# Reading a nanobody interface: a bacterial DUF4325 domain

The starting design is a nanobody (VHH) that sits against the helices of a bacterial DUF4325 domain-containing protein. Every structure and binding verdict here comes from computation, with nothing measured by experiment.

Target sequence: MNENEILIKVFDIAKVDFVGSRFAGEEIRKIIDSAISKNKKAILDFENISGITQSFGDEIIGIYIRAFGIDFVKNNIEIINANDKIRTILNSVANYSKKLRKTA

Starting nanobody: QVQLQESGGGLVQAGGSLRLSCAGSGRTPNVKFVAWFRQAPGKEREFVSSILYSSDITVYRDSVKGRFTIARDNAANAVYLQMNSLKPEDTAVYYCAADYSDSRGDYWGQGTQVTVSS

Backbone model:
């Protein structure tokens, strides 16, 4: 058990293999926020997830990049077991969010 | 159309305090976070502080940690930045920015001048 990490299995929360639900995104953010508040790294596990929407990707990653910056996200949020389609969407969300944040 | 309005700027001696407010007008959509930025003449705009509405987690630029406090007032639909122990290098136009529900764009205020004299 790693006391400095919190594992978030996306499938266990979303209960579907294609995730576009705002509800699922908001529930995952509550867990991410809890991990950050405890100085723990949030590990998002996409096992059994075939795809996501950009809205969902924004809810779990984009918001944090815009609010806190990309370096904060790299240090506090990790993505595992994401297929290429999911990684493409998350990269698109991250690039858009970094662009907005760089005006700072 | 959502518009943000900063207020509370002014002239203050070094060591003094100011409280900036960022208020929204028009409709009150779900806000995800509010951030403060500042820009001194001839310099790029820089991040000062942010607050995430879901959890009240805050982040500060290192140079203002311990001196500035960001907080929200949900009843007033506003965020404030309490600035203590002000230094001449804090002199800038301060902007607030907000991000809403689906994050399709940021909204910015017009800025408020803060001038710290020595």
């Amino acid at each position: 058990m790693n006391e400095n990490e919190i594992l978030i299995k996306v499938f266990d929360i979303a209960k579907v293999d294609f995730v576009g639900s705002r509800f699922a995104g908001e529930e995952i953010r509550k867990i991410i926020d809890s991990a950050i508040s405890k100085n723990k790294k949030a590990i998002l596990d996409f096992e059994n997830i075939s795809g996501i929407t950009q809205s969902f990707g924004d809810e779990i990653i984009g918001i944090y990049i815009r609010a806190f910056g990309i370096d904060f996200v790299k240090n506090n949020i990790e993505i595992i077991n994401a297929n290429d389609k999911i990684r493409t969407i998350l990269n698109s969300v991250a690039n858009y969010s970094k662009k907005l944040r760089k005006t700072a | 159309q959502v518009q943000l309005q900063e207020s509370g700027g002014g002239l203050v001696q070094a060591g003094g305090s100011l409280r900036l407010s960022c208020a929204g007008s028009g409709r009150t959509p779900n806000v995800k976070f509010v951030a403060w930025f500042r820009q001194a003449p001839g310099k790029e705009r820089e991040f000062v502080s942010s607050i995430l509405y879901s959890s009240d987690i805050t982040v500060y630029r290192d140079s203002v940690k311990g001196r500035f406090t960001i907080a929200r007032d949900n009843a007033a639909n506003a965020v404030y930045l309490q600035m203590n122990s002000l230094k001449p290098e804090d002199t800038a136009v301060y902007y607030c920015a907000a991000d809403y529900s689906d994050s399709r764009g940021d909204y910015w205020g017009q800025g408020t001048q803060v001038t710290v004299s020595s």

Numbering is sequential along each chain and follows no antibody scheme.

In CDR2, the binder's L52, I57 and V59 gather around the target's F68, with L52 also reaching Y64 and I57 reaching D33 and I36. The binder's S54 and S55 hydrogen-bond to target D33, S54 also to target R29, and S50 to the backbone of target A67.

In CDR1, K32 rests on target I63, and F33 on target R66 and A67. In CDR3, D99 forms a salt bridge with target R66, and R104 a backbone hydrogen bond with target Y96. Framework F47 lies against target R101. This design is the first running best.

## Design 1: S55H+I57N

Predicted affinity following S55H+I57N turns out lower. In CDR2, S55 hydrogen-bonds to target D33, while I57 covers target I36 and F68. The variant has no reliable placement, so its contacts are unknown. Polar asparagine may suit that greasy surface poorly, though the bulkier histidine could also contribute.

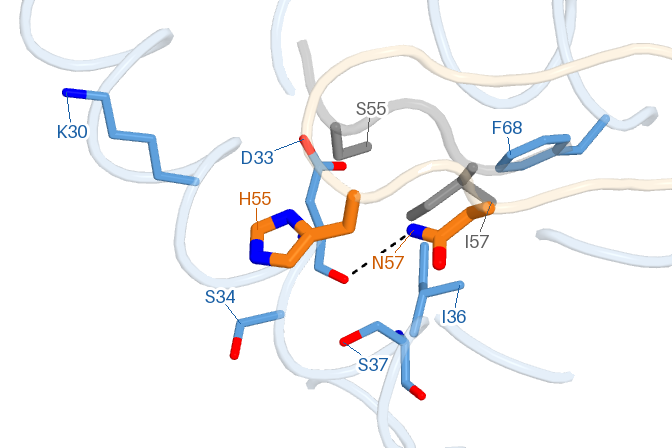
S55H+I57N near target D33, I36 and F68, with old side chains gray, new ones orange and target residues blue. Here and below, any dashes link polar atoms that lie close in one sampled model; a bond that most other predictions lack is treated as absent in the text.

## Design 2: L52R+R104S

The binder is changed by L52R+R104S, and what follows for predicted binding is severe impairment. No dependable pose emerges. Arginine brings a charge to where leucine meets the target's Y64 and F68 rings, a plausible mismatch. The hydrogen bond from R104 to target Y96 uses backbone, which serine retains.

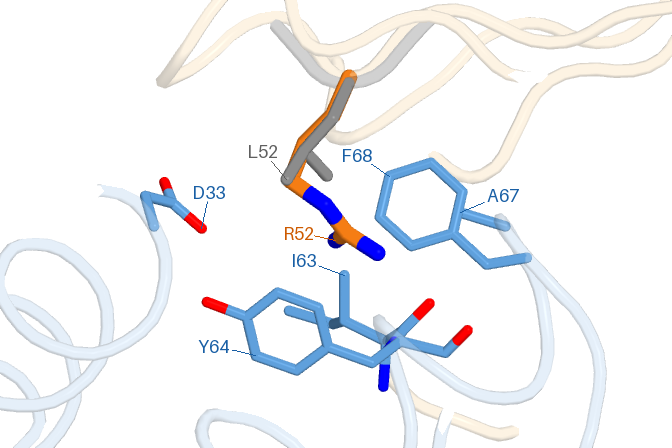
L52R near target Y64 and F68, with the variant laid onto the earlier pose.

## Design 3: L52F+S54D

As a result of L52F+S54D, predicted affinity decreases, and the binder's position becomes uncertain. Phenylalanine stays hydrophobic but may fit less well than leucine against target Y64 and F68. Aspartate replaces a hydroxyl bonded to target R29 and D33, and could repel the latter.

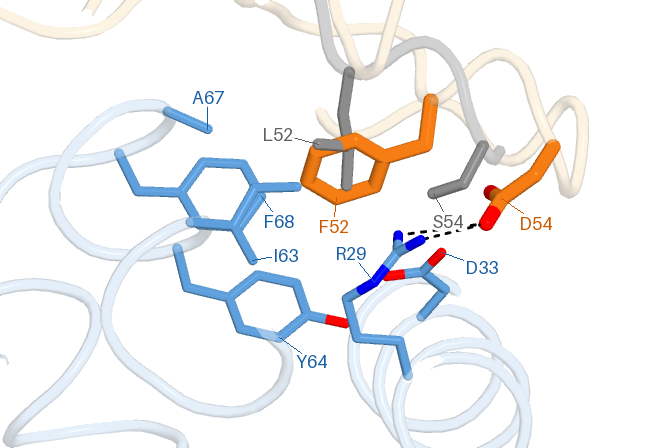
L52F+S54D near target R29, D33, Y64 and F68.

## Design 4: L52G+S101I

I'd call L52G+S101I a heavy loser for predicted binding. The model cannot place it convincingly. S101 in CDR3 has no consistent target contact to lose, so the likelier cause is glycine removing the side chain that covers target Y64 and F68.

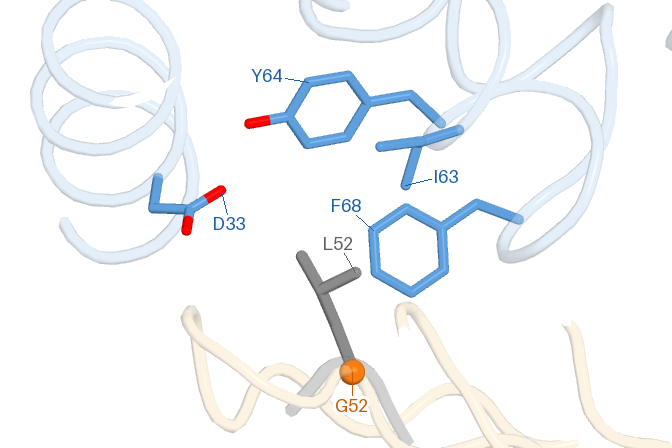
L52G near target Y64 and F68, with the variant laid onto the earlier pose.

## Design 5: S103P+D106L

The S103P+D106L variant is predicted to bind far more strongly than the running best. In CDR3, S103 only grazes target Y96, and proline makes no lasting contact. D106 brushes target R66 and L100, whereas leucine brushes L100 and R101.

Such faint contacts do not explain the gain. Proline may stiffen the loop, and leucine may be more comfortable than a carboxylate beside target L100. Both changes carry forward into the new running best.

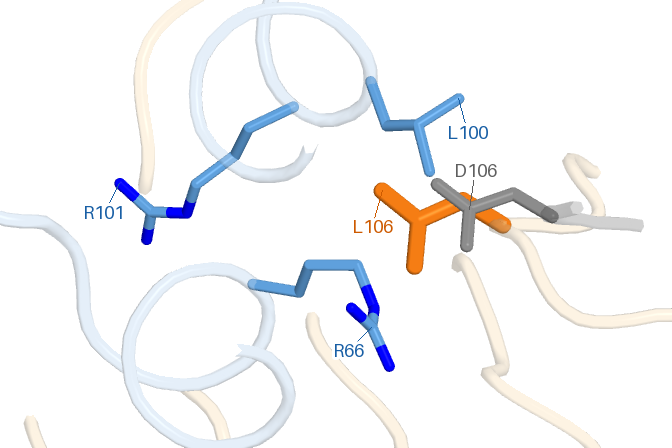
D106L near target R66, L100 and R101.

## Design 6: S50D+S54T

With S50D+S54T, the binder is expected to bind much less tightly, and it finds no convincing pose. In the running best, S50 bonds to the backbone of target A67 and lies against F68, probably an awkward place to bury a charge. Threonine keeps the hydroxyl that S54 offers target D33, but adds a methyl group that might crowd it.

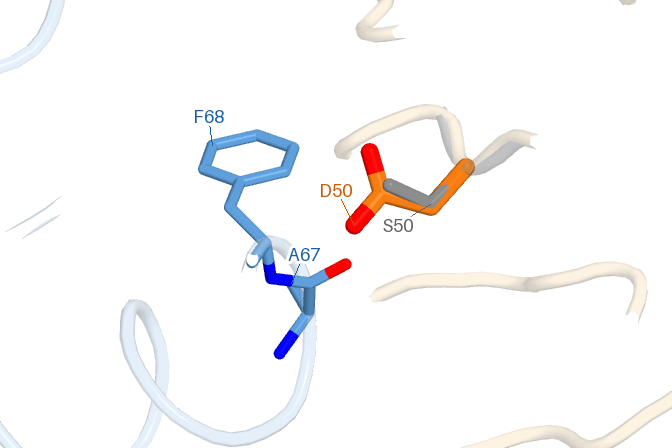
S50D near target A67 and F68, with the variant laid onto the earlier pose.

## Design 7: S50N+V59T

Modelled affinity following S50N+V59T turns out lower. Asparagine keeps the bond to target A67 but loses F68. Threonine, a polar near-twin of valine, keeps target F68 but loses F72.

Elsewhere, binder I57 leaves target I36 and F68 for S37, and binder F47 leaves target R101. Binder F33 and D99 gain packing on target I63 and R66, respectively, but this apparently cannot offset the thinner hydrophobic cover.

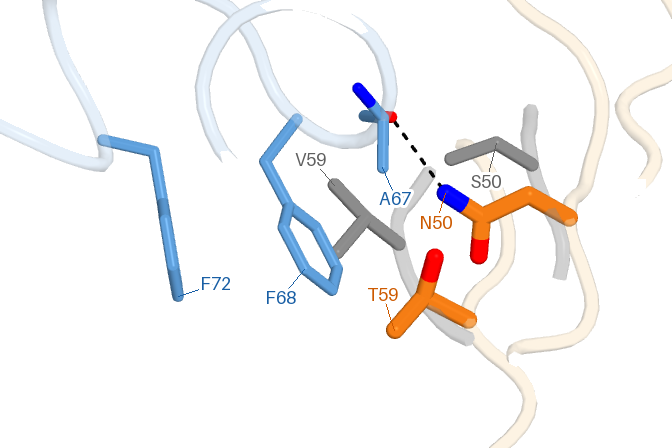
S50N+V59T near target A67, F68 and F72.

## Design 8: L52H+R104K

The change L52H+R104K brings a large predicted impairment of binding, with no trustworthy pose. R104 has no stable contact in the running best, and lysine preserves its charge. Suspicion therefore falls on histidine, a polar ring replacing leucine against target F68.

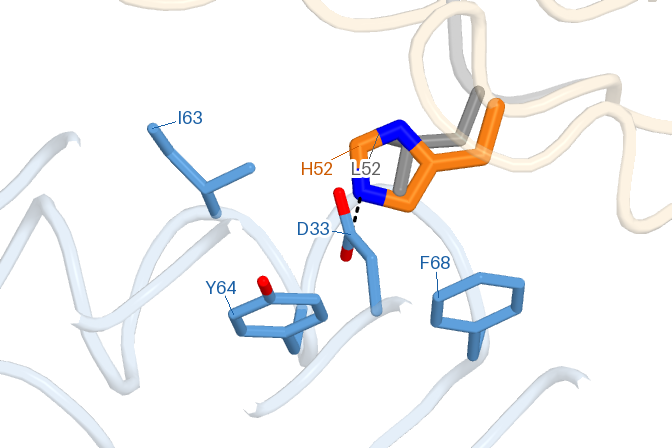
L52H near target Y64 and F68.

## Design 9: L52Y+S54K

As a result of L52Y+S54K, predicted affinity decreases sharply. On paper, tyrosine could stack on target F68 and lysine could pair with target D33, yet the binder settles nowhere reliably. Both are larger than the residues they replace, so these sites may lack room.

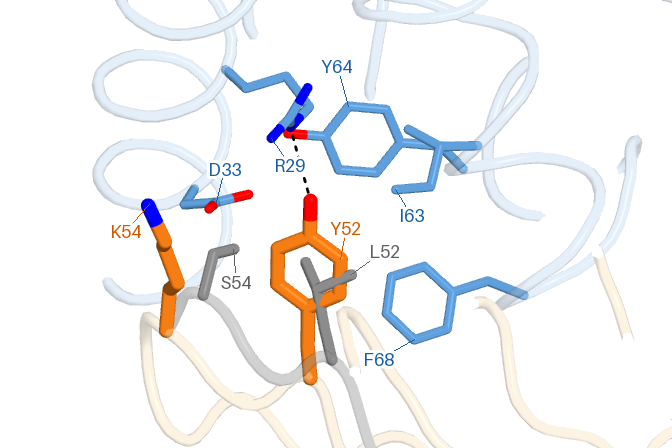
L52Y+S54K near target D33, Y64 and F68.

## Design 10: D99L+R104Y

I'd call D99L+R104Y a big loser for computed binding. In CDR3, leucine gives up the salt bridge to target R66 and rests on I63 instead. Tyrosine, replacing an unengaged arginine, hydrogen-bonds to target D58 and R66.

Binder K32 also gains a salt bridge to target E26, L52 regains target Y64, and S54 bonds again to target R29. The lost charge pair may outweigh all this. A richer set of contacts need not mean a better design.

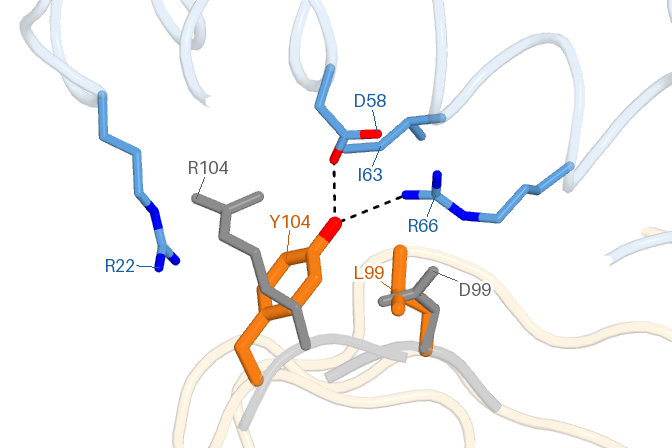
D99L+R104Y near target D58, I63 and R66, with the old binder laid onto the new pose.

## Design 11: F33W+G105L

The F33W+G105L variant is predicted to bind less strongly than the running best. In CDR1, tryptophan covers the same target R66 and A67 as phenylalanine. In CDR3, leucine loses glycine's slight touch on target L100.

Binder L52, P103 and R104 gain packing on target Y64, D58 and Y96, respectively, so contacts leave the drop unexplained. The loop may depend on glycine's backbone freedom.

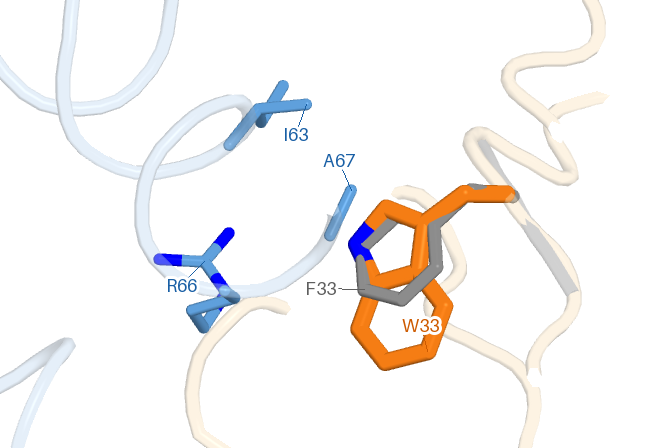
F33W near target I63, R66 and A67.

## Design 12: L52V+L106I

With L52V+L106I, the binder is expected to bind far less tightly, and its placement is unresolved. Both changes stay hydrophobic but move the branch point next to the backbone. L106 only skims target L100 and R101, while L52 sits squarely on target F68. Shorter valine may not reach that ring, suggesting that shape matters as well as greasiness.

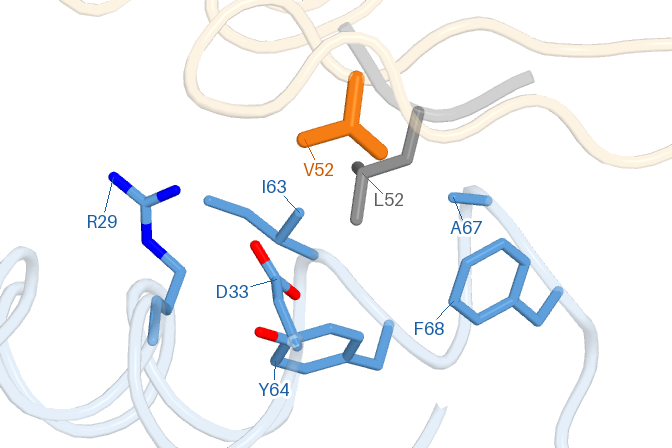
L52V near target Y64 and F68.

## Design 13: F33V+S54K

Predicted affinity following F33V+S54K turns out much lower. Valine keeps target A67 but no longer reaches R66. Lysine forfeits serine's bond to target D33 and finds no regular partner, despite its complementary charge. A new backbone bond from binder P103 to target Y96 seems too little compensation.

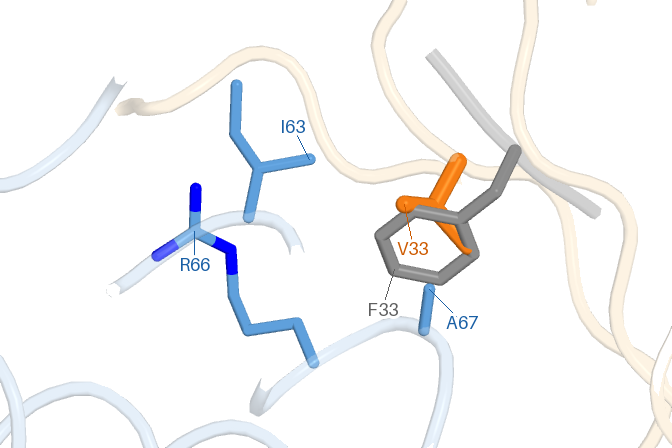
F33V near target I63, R66 and A67.

## Design 14: L52S+S55L

The binder is changed by L52S+S55L, and modelled binding is badly impaired. No credible pose remains. The pair puts a hydroxyl where leucine meets target F68, and a hydrocarbon where serine bonds to target D33. Either mismatch could contribute.

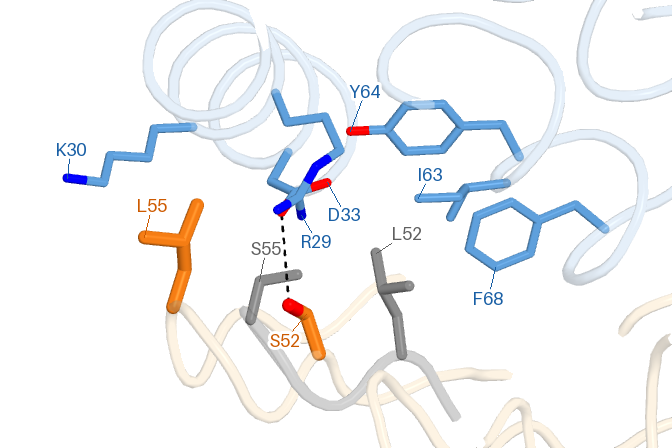
L52S+S55L near target D33, Y64 and F68.

## Design 15: S101M+L106D

As a result of S101M+L106D, predicted affinity decreases. Methionine lies against target R66, where serine only grazes R22. The restored aspartate loses leucine's light contact with target L100 and R101. The pose shifts, and framework F37 comes away from target R101.

Since P103 remains, this hints that L106 contributes to the gain in design 5, but the accompanying methionine prevents a clean test.

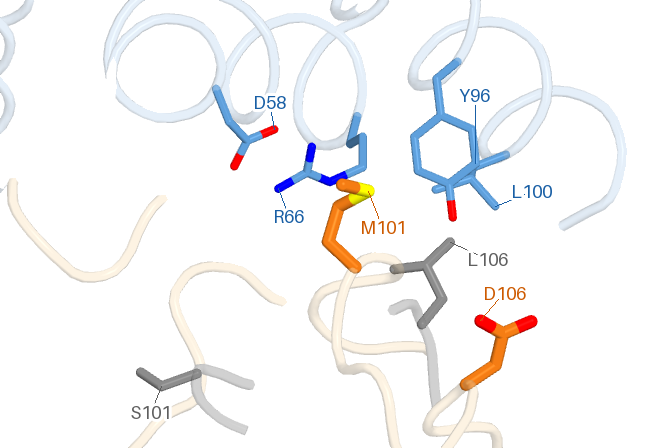
S101M+L106D near target R66, Y96 and L100, with the old binder laid onto the new pose.

## Design 16: F33W+D99W

I'd call F33W+D99W a major loser for predicted binding. It yields no reliable pose. Both original residues meet target R66, F33 by packing and D99 by charge. The tryptophans may crowd that site and, as in design 10, the aspartate's salt bridge is no longer possible.

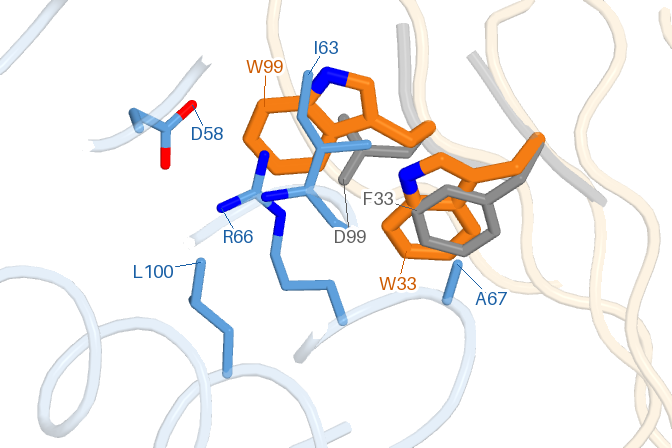
F33W+D99W near target R66 and A67, with the variant laid onto the earlier pose.

## Design 17: I57Q+V59W

The I57Q+V59W variant is expected to bind less strongly than the running best. Glutamine only skims the target D33, I36 and F68 that isoleucine covers. Tryptophan keeps target F68 but loses F72. Binder S50 also leaves target F68, and F37 leaves target R101.

Binder S54, P103 and L106 pick up target R29, Y96 and A104, respectively. Looser packing around target F68 probably counts for more.

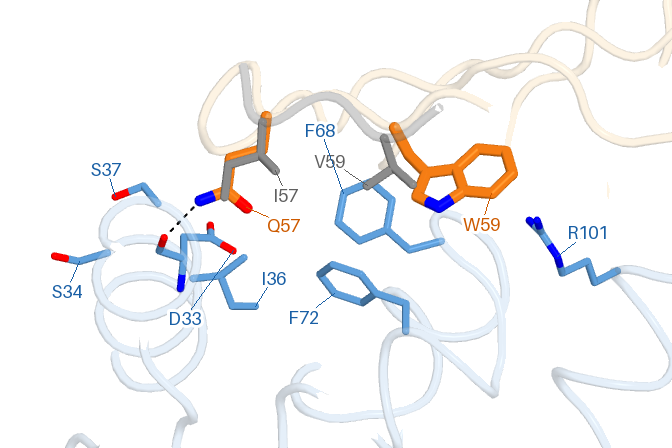
I57Q+V59W near target D33, I36, F68 and F72.

## Design 18: S55E+R104V

With S55E+R104V, the binder is expected to bind more tightly. Glutamate gives up serine's hydrogen bond to target D33 but lies along D33 and S37. Valine, replacing the unengaged arginine, nestles against target D58 and R66 and makes a backbone bond to Y96. Binder K32, F33 and L52 gain packing on target R29, I63 and Y64, respectively.

A compact, uncharged residue may let CDR3 settle beside the positive target R66. Glutamate next to an aspartate is harder to rationalize, and neither change is tested alone. Both carry forward into the new running best.

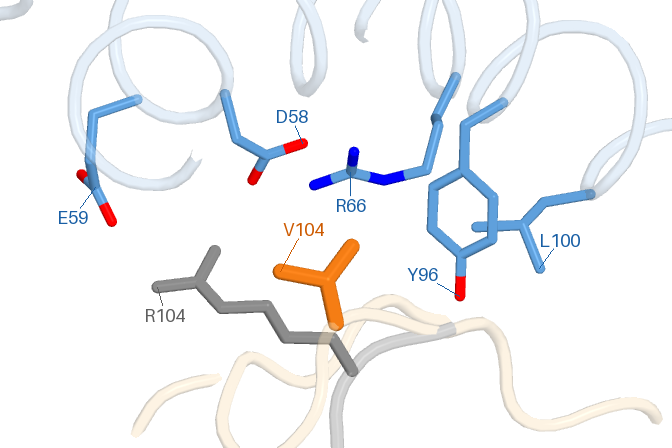
R104V near target D58, R66 and Y96.

## Design 19: K32I+D102G

Predicted affinity following K32I+D102G turns out far lower. In CDR1, isoleucine keeps target I63 and removes a like-charge encounter with R29, but also loses the packing there. In CDR3, glycine abolishes the salt bridge from D102 to target R22.

Binder V104 then leaves target D58 and R66, and framework W108 loses its bond to the backbone of target T103. These losses suggest that D102 anchors the loop, though isoleucine may share the blame.

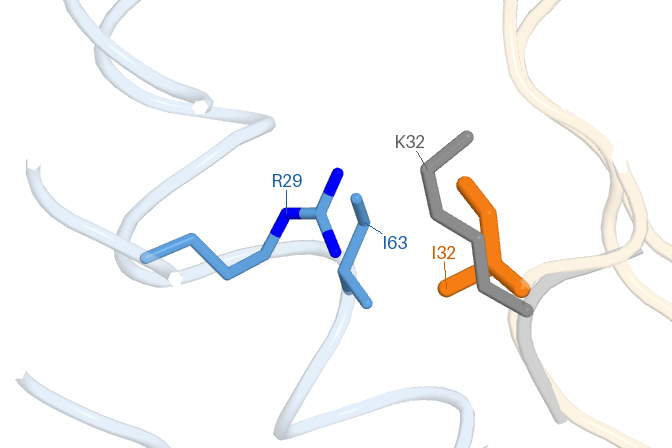
K32I near target R29 and I63.

## What this target wants

The best design overall is design 18, carrying S55E+S103P+R104V+D106L. It is predicted to bind far better than the start, with moderate confidence in the modelled interface.

Final sequence: QVQLQESGGGLVQAGGSLRLSCAGSGRTPNVKFVAWFRQAPGKEREFVSSILYSEDITVYRDSVKGRFTIARDNAANAVYLQMNSLKPEDTAVYYCAADYSDPVGLYWGQGTQVTVSS

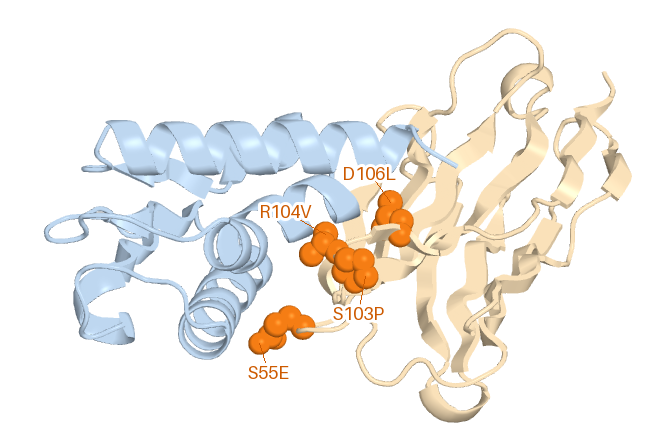
The final complex, with the target pale blue, the binder pale orange and side chains that differ from the start as orange spheres.

Because changes come in pairs, preferences at single positions are inferences.

Around the target's Y64, F68, I36 and F72, the predictions favor medium-sized aliphatic side chains: binder L52, I57 and V59. Every design replacing L52, whether with something larger, smaller or more polar, loses its reliable pose. At the edges, they favor small hydroxyls, with S50 bonding to the backbone of target A67 and S54 to target D33. Position 55 can accommodate glutamate.

Near the target's arginines, they favor keeping binder F33 against R66 and the aspartates D99 and D102. D102 pairs with target R22. D99 pairs with target R66 in earlier designs, although that bridge is not evident in the final model. The rest of CDR3 fares best with P103, G105 and the hydrophobic V104 and L106, which end up against target R66 and, respectively, D58 and L100. Framework F37 and F47 cover target R101, while W108 holds target T103 and A104.

The predictions argue against polar or bulky replacements around target F68, resizing binder F33 or S54, and trading those CDR3 aspartates for uncharged residues.